The binder, a nanobody, covers a surface of a Cetobacterium nitroreductase family protein that is made mostly of loops, with short stretches of strand and helix alongside. All three of its complementarity-determining regions (CDRs) meet this surface, as does part of its framework.

Target sequence: MLNELLIKTRSHRTFDSTEIDIETLESLINAAHLGGSARNSQTLRYTLVSSQSLCHKIFPHTAWAGAIPWSPTLEEGPKAYILISTLKENLLSPITLGIDIGIACQNILLKATELGFGGCLIGAFNKLDVSKTLDLDMDTYNPQILVALGKPTDKVILTKGNIGNLKYHRDVEENVHYVPKLSLETLILKKF

Starting nanobody: QVQLVESGGGLVQAGGSLRLSCAASGRTSGIFLMGWYRQAPGKQRELVAAISRNGATNYGDFVKGRFTISRGNAKNTVYLQMNSLSVEDTAVYYCAAYVQVGEGGGGWDGEAEEYWGQGTQVTVSS

Predicted starting complex, target first:
């Protein structure tokens, strides 16, 4: 159930041609909104992108898998995006805002996985050009992160990692992404 | 750090052509996008053209096929070929580079830093 979703919810970087309709994207925002926010401030705002022409305009302004010399092609790329923005007038510290964004993003990815989709969080994108493409009122809103979405075609495998070796690796021929994870023993400092 | 140096600006008659060049140096390995922006007096900076690492391009609406962005193969250099220039194209043209930064995320894909050149003046006379 929940543990199954946590295992299945990976960052996927190639997708098939299956489109995601607006109603499905709205359900992802409902999942995000059910998450907690600092002081119940609810400063996040969402731009939903299901249009394939807009997805194609966004894609060149994104970067993928920066630690390896690989990136998806346009055809393999996302079939939907969510641009997460904040109100410029928000009073949250950068750390507190980051926590709110992280909660929203993880809920979006969990819900997408439950529905048979998947995605990847993208911080490496041209905020000015993507915001202009999506007609974001940048006098009122600050763009923060882009959530790329589609029906995954790559596999993501968790491997055993240690502190000195946590770098991910991608087998481009097999379209498999390997992500080292530390053991629970390493992560838990103390038990009382 | 990335340093950007523009060249090729100047004075040109309406209907003429000009070719801008921008060379990136420094820590260029993470550059995923380079582009040209312009700012005329009293106006906001606007996108002219951008080109990704994979060669995908995006142009501002006002370009209407008159300008072409291209990228040098072995160098972090981009060019802007500007044809059919009009007085409305008079502006300072800035090169920008967007660099993916971060230690490599298994769970998400990094952040971007942006770098700007000093700008080069393009003046189109009637």
């Amino acid at each position: 159930m929940l543990n199954e979703l946590l295992i299945k919810t990976r960052s996927h970087r190639t997708f098939d041609s299956t489109e995601i309709d607006i109603e499905t994207l709205e359900s992802l925002i409902n999942a995000a909104h059910l998450g907690g926010s600092a002081r119940n401030s609810q400063t996040l705002r969402y731009t939903l992108v299901s249009s394939q022409s807009l997805c194609h305009k966004i894609f060149p302004h994104t970067a993928w898998a920066g630690a390896i010399p690989w990136s998806p092609t346009l055809e393999e790329g996302p079939k939907a995006y969510i641009l997460i923005s904040t109100l410029k007038e928000n009073l949250l510290s950068p750390i507190t805002l980051g926590i709110d964004i992280g909660i929203a993003c993880q809920n979006i990815l969990l819900k997408a996985t439950e529905l048979g989709f998947g995605g990847c969080l993208i911080g490496a994108f041209n905020k000015l050009d993507v915001s202009k493409t999506l007609d974001l009122d940048m006098d009122t809103y600050n763009p923060q992160i882009l959530v790329a979405l589609g029906k995954p075609t790559d596999k993501v495998i968790l491997t055993k990692g240690n502190i000195g070796n946590l770098k991910y690796h991608r087998d481009v021929e097999e379209n498999v992404h390997y992500v080292p994870k530390l053991s629970l023993e390493t992560l838990i400092l103390k038990k009382f | 750090q990335v340093q950007l140096v523009e060249s090729g600006g100047g004075l040109v008659q309406a209907g003429g052509s000009l070719r801008l060049s921008c060379a990136a140096s420094g820590r260029t390995s993470g550059i995923f996008l380079m582009g040209w922006y312009r700012q005329a007096p009293g106006k906001q900076r606007e996108l002219v053209a951008a080109i990704s690492r994979n060669g995908a391009t995006n142009y501002g609406d006002f370009v209407k096929g008159r300008f072409t962005i291209s990228r040098g193969n072995a160098k972090n250099t981009v060019y802007l070929q500007m044809n059919s220039l009009s007085v409305e194209d008079t502006a300072v043209y800035y090169c920008a580079a967007y660099v993916q930064v971060g230690e490599g995320g298994g769970g998400w894909d990094g952040e971007a830093e942006e770098y700007w050149g000093q700008g080069t003046q393009v003046t189109v006379s009637s």

Every structure and outcome here comes from computation, not experiment. Each variant is built on and compared with the template, the best design so far.

## Variant 1: Phe32Val

Phe32, in the binder's CDR1, rests against target residues Thr62, Ala63, Ala124 and Phe125. The calculation disfavors valine here. No reliable pose emerges, but a short, branched side chain probably cannot bridge the two target loops as the ring does.

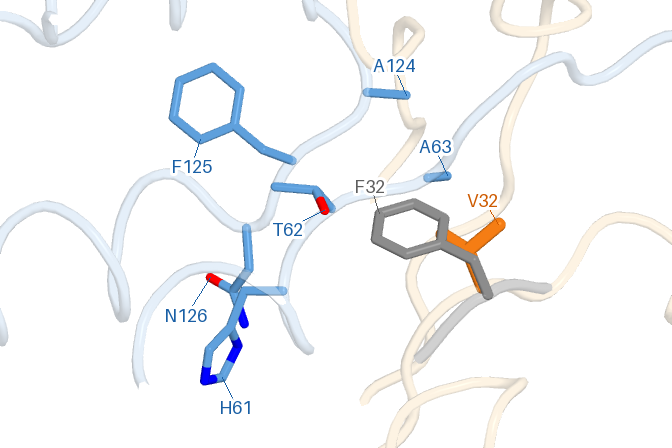
Phe32Val laid onto the template's pose near target Thr62, Ala63 and Phe125, with the old side chain gray, the new one orange and target residues blue. These views use one predicted model apiece and draw its polar contacts as dashes; the text counts only contacts that most of the models share.

## Variant 2: Gly104Trp and Glu111Val

In CDR3, Gly104 grazes target Ala67 and Tyr168, while Glu111 brushes target Gly123 and Ala124. The pair is disfavored. The binder cannot be placed with confidence, and neither mutation can be blamed alone.

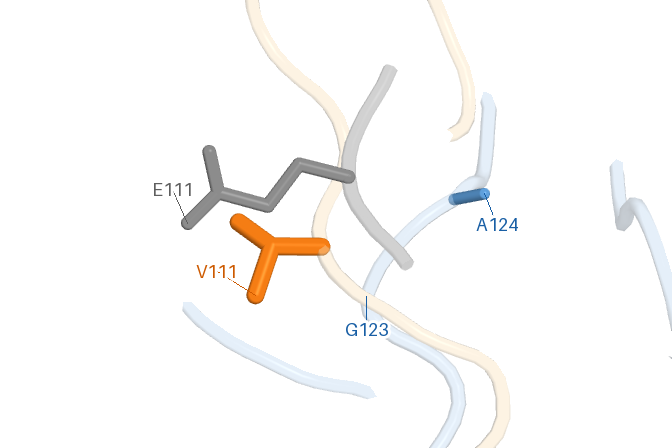
Glu111Val beside target Gly123 and Ala124.

## Variant 3: Ser52Leu

Ser52 of CDR2 lies against target Pro60. With leucine, the result is essentially unchanged, so the template keeps serine. Leucine meets the same proline, while binder Gln100 loses contact with target Ala63. The extra hydrophobic bulk seems to find nothing new to cover.

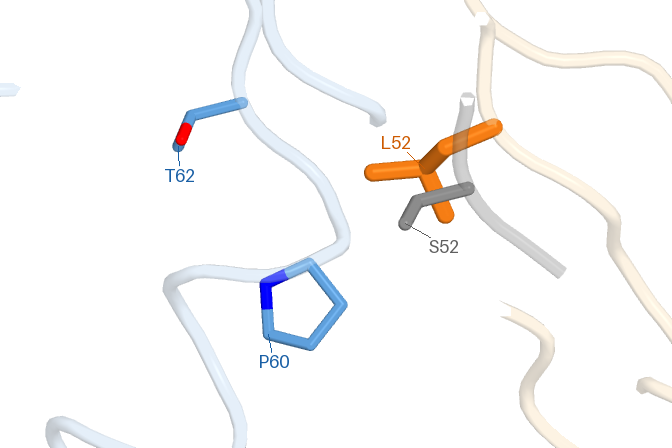
Ser52Leu beside target Pro60 and Thr62.

## Variant 4: Ala50His and Glu111Met

Ala50 of CDR2 just reaches target His61, and binder Glu111 skims target Gly123 and Ala124. This combination is disfavored by the calculation and yields no dependable pose. Histidine might crowd the target's His61, though its effect cannot be separated from methionine's.

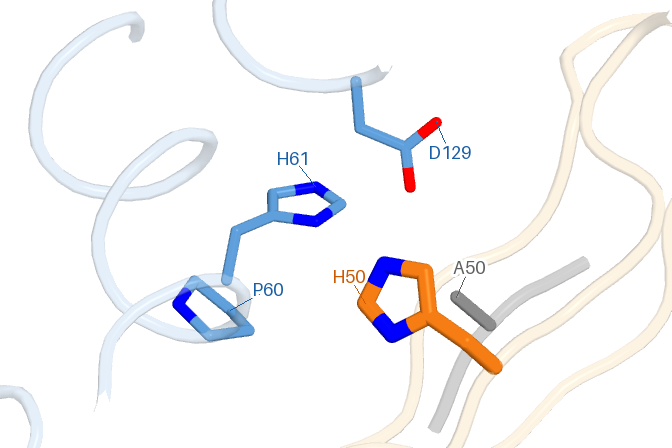
Ala50His near target Pro60, His61 and Asp129.

## Variant 5: Phe32Met

Flexible methionine replaces the binder ring that spans target Thr62, Ala63, Ala124 and Phe125. The calculation disfavors it. The pose is uncertain, but hydrophobic length appears to be no substitute for a flat, rigid face.

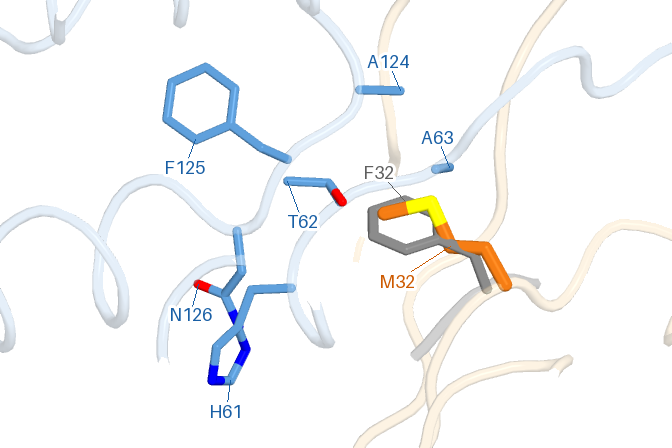
Phe32Met among target Thr62, Ala63, Ala124 and Phe125.

## Variant 6: Phe32Leu

Leucine takes the place of the same ring between the same target loops. It too is disfavored, with no trustworthy pose. Since valine, methionine and leucine all fall short, the site probably prefers aromatic shape to hydrophobicity alone.

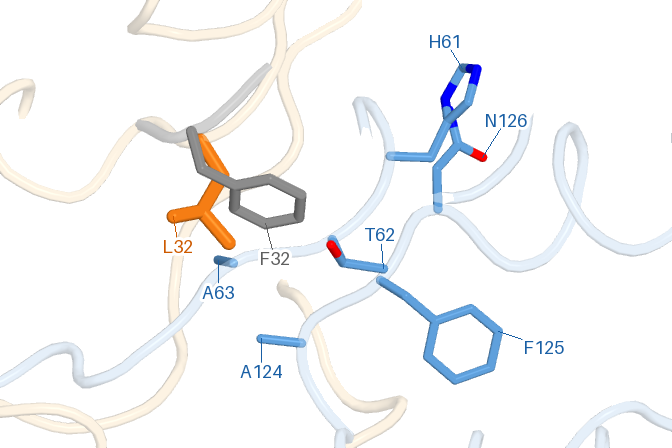
Phe32Leu laid onto the template's pose near target Thr62, Ala63 and Phe125.

## Variant 7: Asn58Asp

Asn58 of CDR2 hydrogen-bonds to target His61. Aspartate is favored by the calculation, and this variant becomes the template. Asp58 keeps the hydrogen bond, sits against target His61 and Lys57, and forms a salt bridge with that lysine. The likely benefit is a complementary charge added with almost no change in shape.

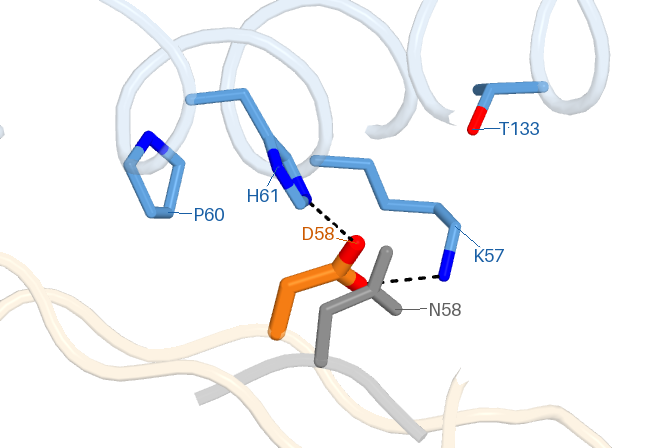
Asn58Asp near target Lys57, Pro60 and His61.

## Variant 8: Phe32Leu and Asp58Gly

In the new template, Phe32 contacts target Thr62 and Ala63, and Asp58 engages target Lys57 and His61. Replacing both is strongly disfavored, and no reliable pose results. Leucine was already unfavorable alone, and glycine, with no side chain to offer the lysine, probably deepens the loss.

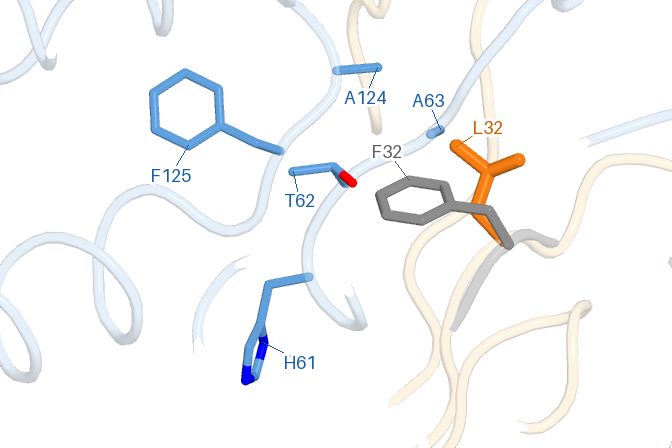
Phe32Leu laid onto the template's pose beside target His61, Thr62 and Ala63.

## Variant 9: Trp108Tyr and Glu114Asp

Within CDR3, Trp108 leans on target Leu121, whereas Glu114 has no lasting contact with the target. The calculation favors the pair, and both mutations enter the template. Tyr108 lies against target Gly123 and Ile145, while Asp114 still has no steady partner. The smaller ring may fit better beside the target's strands, but neither mutation is tested alone.

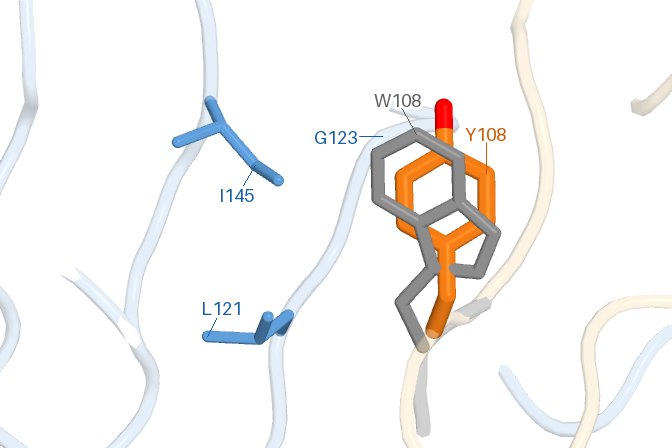
Trp108Tyr near target Leu121, Gly123 and Ile145.

## Variant 10: Gln100Arg

Gln100 of CDR3 touches target Ala63 and Ala124. Arginine is favored and is carried forward. It keeps both contacts and reaches target Gly66, and binder Gly107 gains a backbone hydrogen bond with target Leu121. Meanwhile, binder Tyr98 loses its hydrogen bond to target Asn126, and binder Glu103 lets go of target Ala67 and Tyr168. No salt bridge appears, so arginine's reach may matter more than its charge.

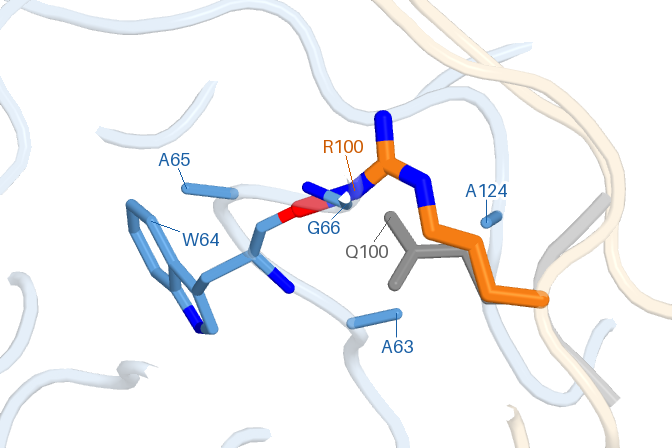
Gln100Arg near target Ala63, Gly66 and Ala124.

## Variant 11: Gly107Met and Gly110Phe

Binder Gly107 bonds backbone to backbone with target Leu121, and binder Gly110 grazes target Gly123 and Ala124. The calculation disfavors this variant. Met107 touches Leu121 without the hydrogen bond, and Phe110 gains no firm contact. Binder Arg100 and Ala112 lose target Ala63 and Phe125, respectively, suggesting that the added bulk shifts the loop.

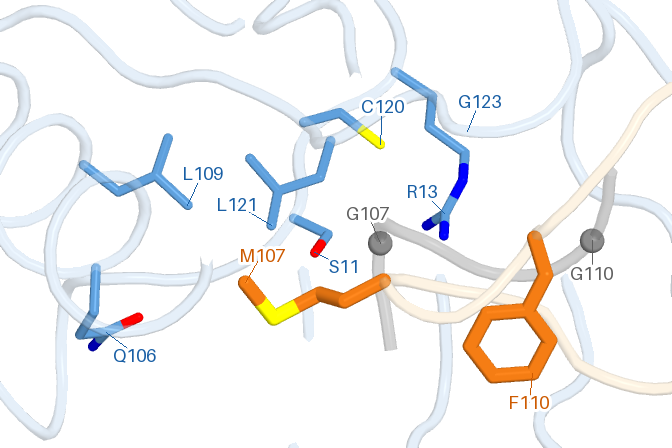
Gly107Met and Gly110Phe near target Cys120, Leu121 and Gly123.

## Variant 12: Asp58Asn

Binder Asp58, which pairs with target Lys57 and hydrogen-bonds to His61, returns to asparagine. The reversal is strongly disfavored. Asn58 still bonds to His61 and reaches the backbone of Lys57, but the salt bridge is gone. Although other contacts come and go across the interface, the lost charge is the simplest explanation.

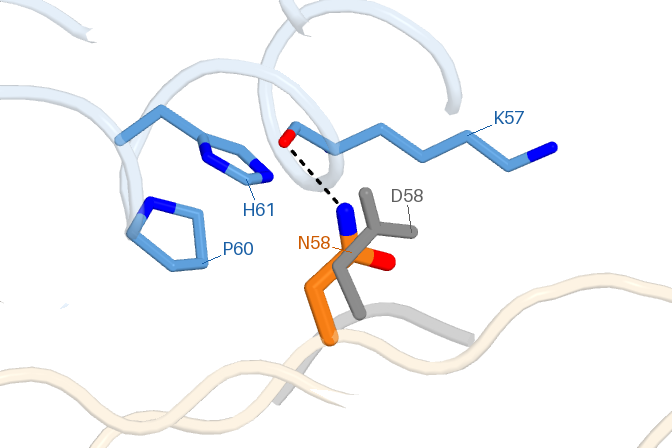
Asp58Asn beside target Lys57, Pro60 and His61.

## Variant 13: Glu103Gly

Glu103 of CDR3 has no stable target contact in this template. The calculation is indifferent to glycine, and the template stands. Gly103 finds no partner either, which may explain the tolerance. Elsewhere, binder Asp58 settles against target Lys57, and binder Gly107 loses its bond to target Leu121.

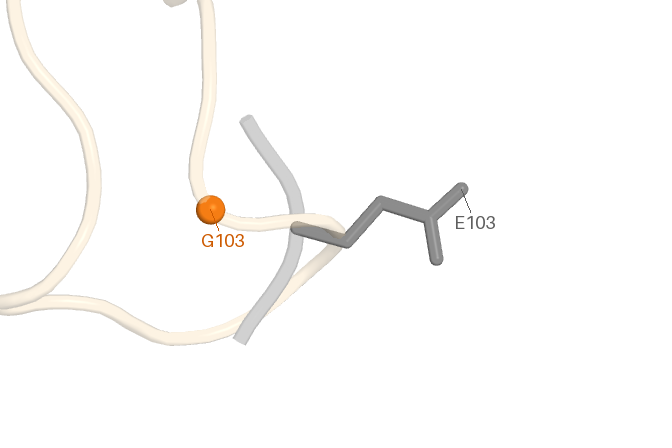
Glu103Gly with the template laid onto the variant's pose and no target residue close enough to draw.

## Variant 14: Asp58Tyr

Tyrosine replaces the binder carboxylate that engages target Lys57 and His61. The calculation disfavors it by a wide margin, leaving no convincing pose. Like glycine and asparagine, tyrosine cannot form the salt bridge, and its size may add to the problem.

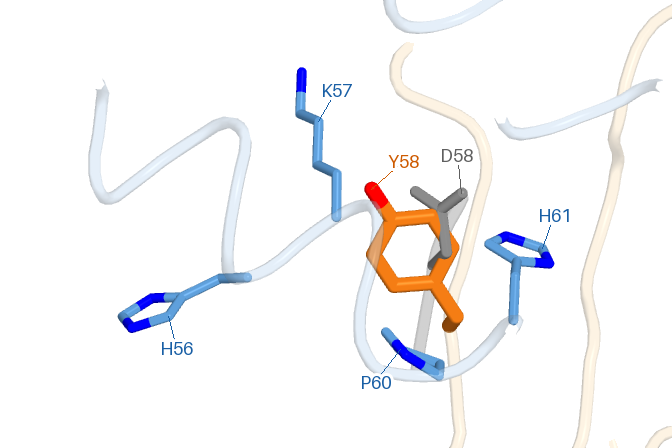
Asp58Tyr near target His56, Lys57 and His61.

## Variant 15: Gly107Asp and Glu111Pro

Binder Gly107 shares a backbone hydrogen bond with target Leu121, while binder Glu111 lightly meets target Gly123 and Ala124. Together, the mutations are heavily disfavored. The Asp107 backbone bonds to target Ser11 instead, and Pro111 remains peripheral. Some contacts form elsewhere, but CDR1 and CDR2 give up contacts with target Phe59, Pro60 and His61. Proline's rigidity or the relocated charge may reshape CDR3 and tilt the binder.

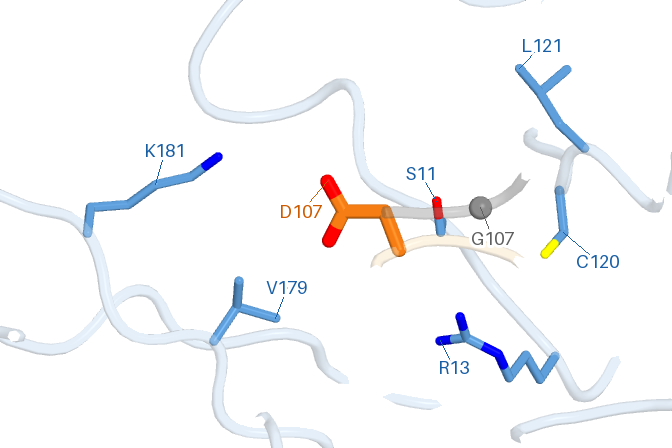
Gly107Asp near target Ser11, Arg13 and Leu121.

## Variant 16: Gly104Asn and Gly107Asn

Binder Gly104 brushes target Tyr168, and binder Gly107 holds the backbone of target Leu121. The two asparagines come out about level with the template and are not kept. Asn104 has no steady contact, Asn107 only grazes target Cys120 and Leu121, and binder Asp58 nestles against target Lys57. The backbone bond at position 107 thus seems dispensable in this setting.

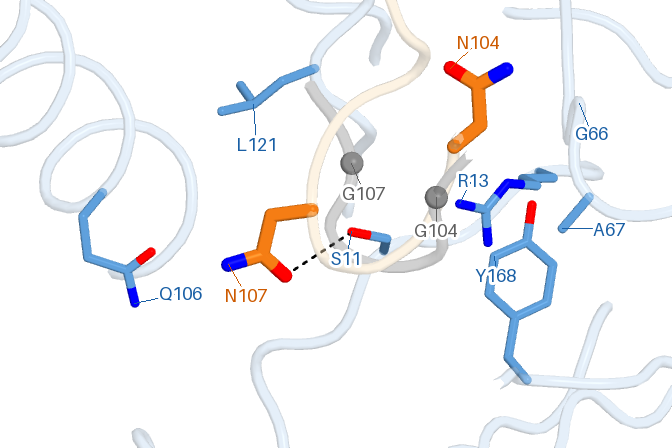
Gly104Asn and Gly107Asn near target Ser11, Leu121 and Tyr168.

## The resulting design

The best design carries Asn58Asp, Gln100Arg, Trp108Tyr and Glu114Asp. The calculation strongly favors it over the starting nanobody, and its interface is predicted with confidence.

Final sequence: QVQLVESGGGLVQAGGSLRLSCAASGRTSGIFLMGWYRQAPGKQRELVAAISRNGATDYGDFVKGRFTISRGNAKNTVYLQMNSLSVEDTAVYYCAAYVRVGEGGGGYDGEAEDYWGQGTQVTVSS

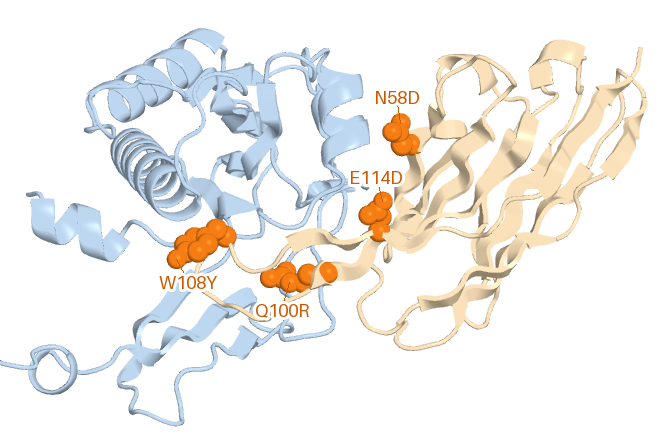
The whole final complex, with the target pale blue, the binder pale orange and side chains that differ from the start as orange spheres.

## What this target wants

The predictions most clearly favor two binder residues: phenylalanine at 32, bridging the target loops around Ala63 and Phe125, and a short, negatively charged aspartate at 58, facing target Lys57 and His61. They also favor a long arginine at 100, reaching target Gly66, and tyrosine at 108 near target Leu121, though the tyrosine is supported only together with Asp114. Binder Leu33, Tyr37, Leu47 and Tyr98 cover the patch around target Asn126 and Asp129, but their preferences are untested.

The calculation argues against aliphatic replacements at 32, neutral residues at 58, and bulky side chains at 107 and 110 together. Every variant that alters binder Glu111 is disfavored, although each carries a second mutation. Ser52Leu, Glu103Gly and the paired asparagines at 104 and 107 are tolerated, but bring no predicted gain in binding.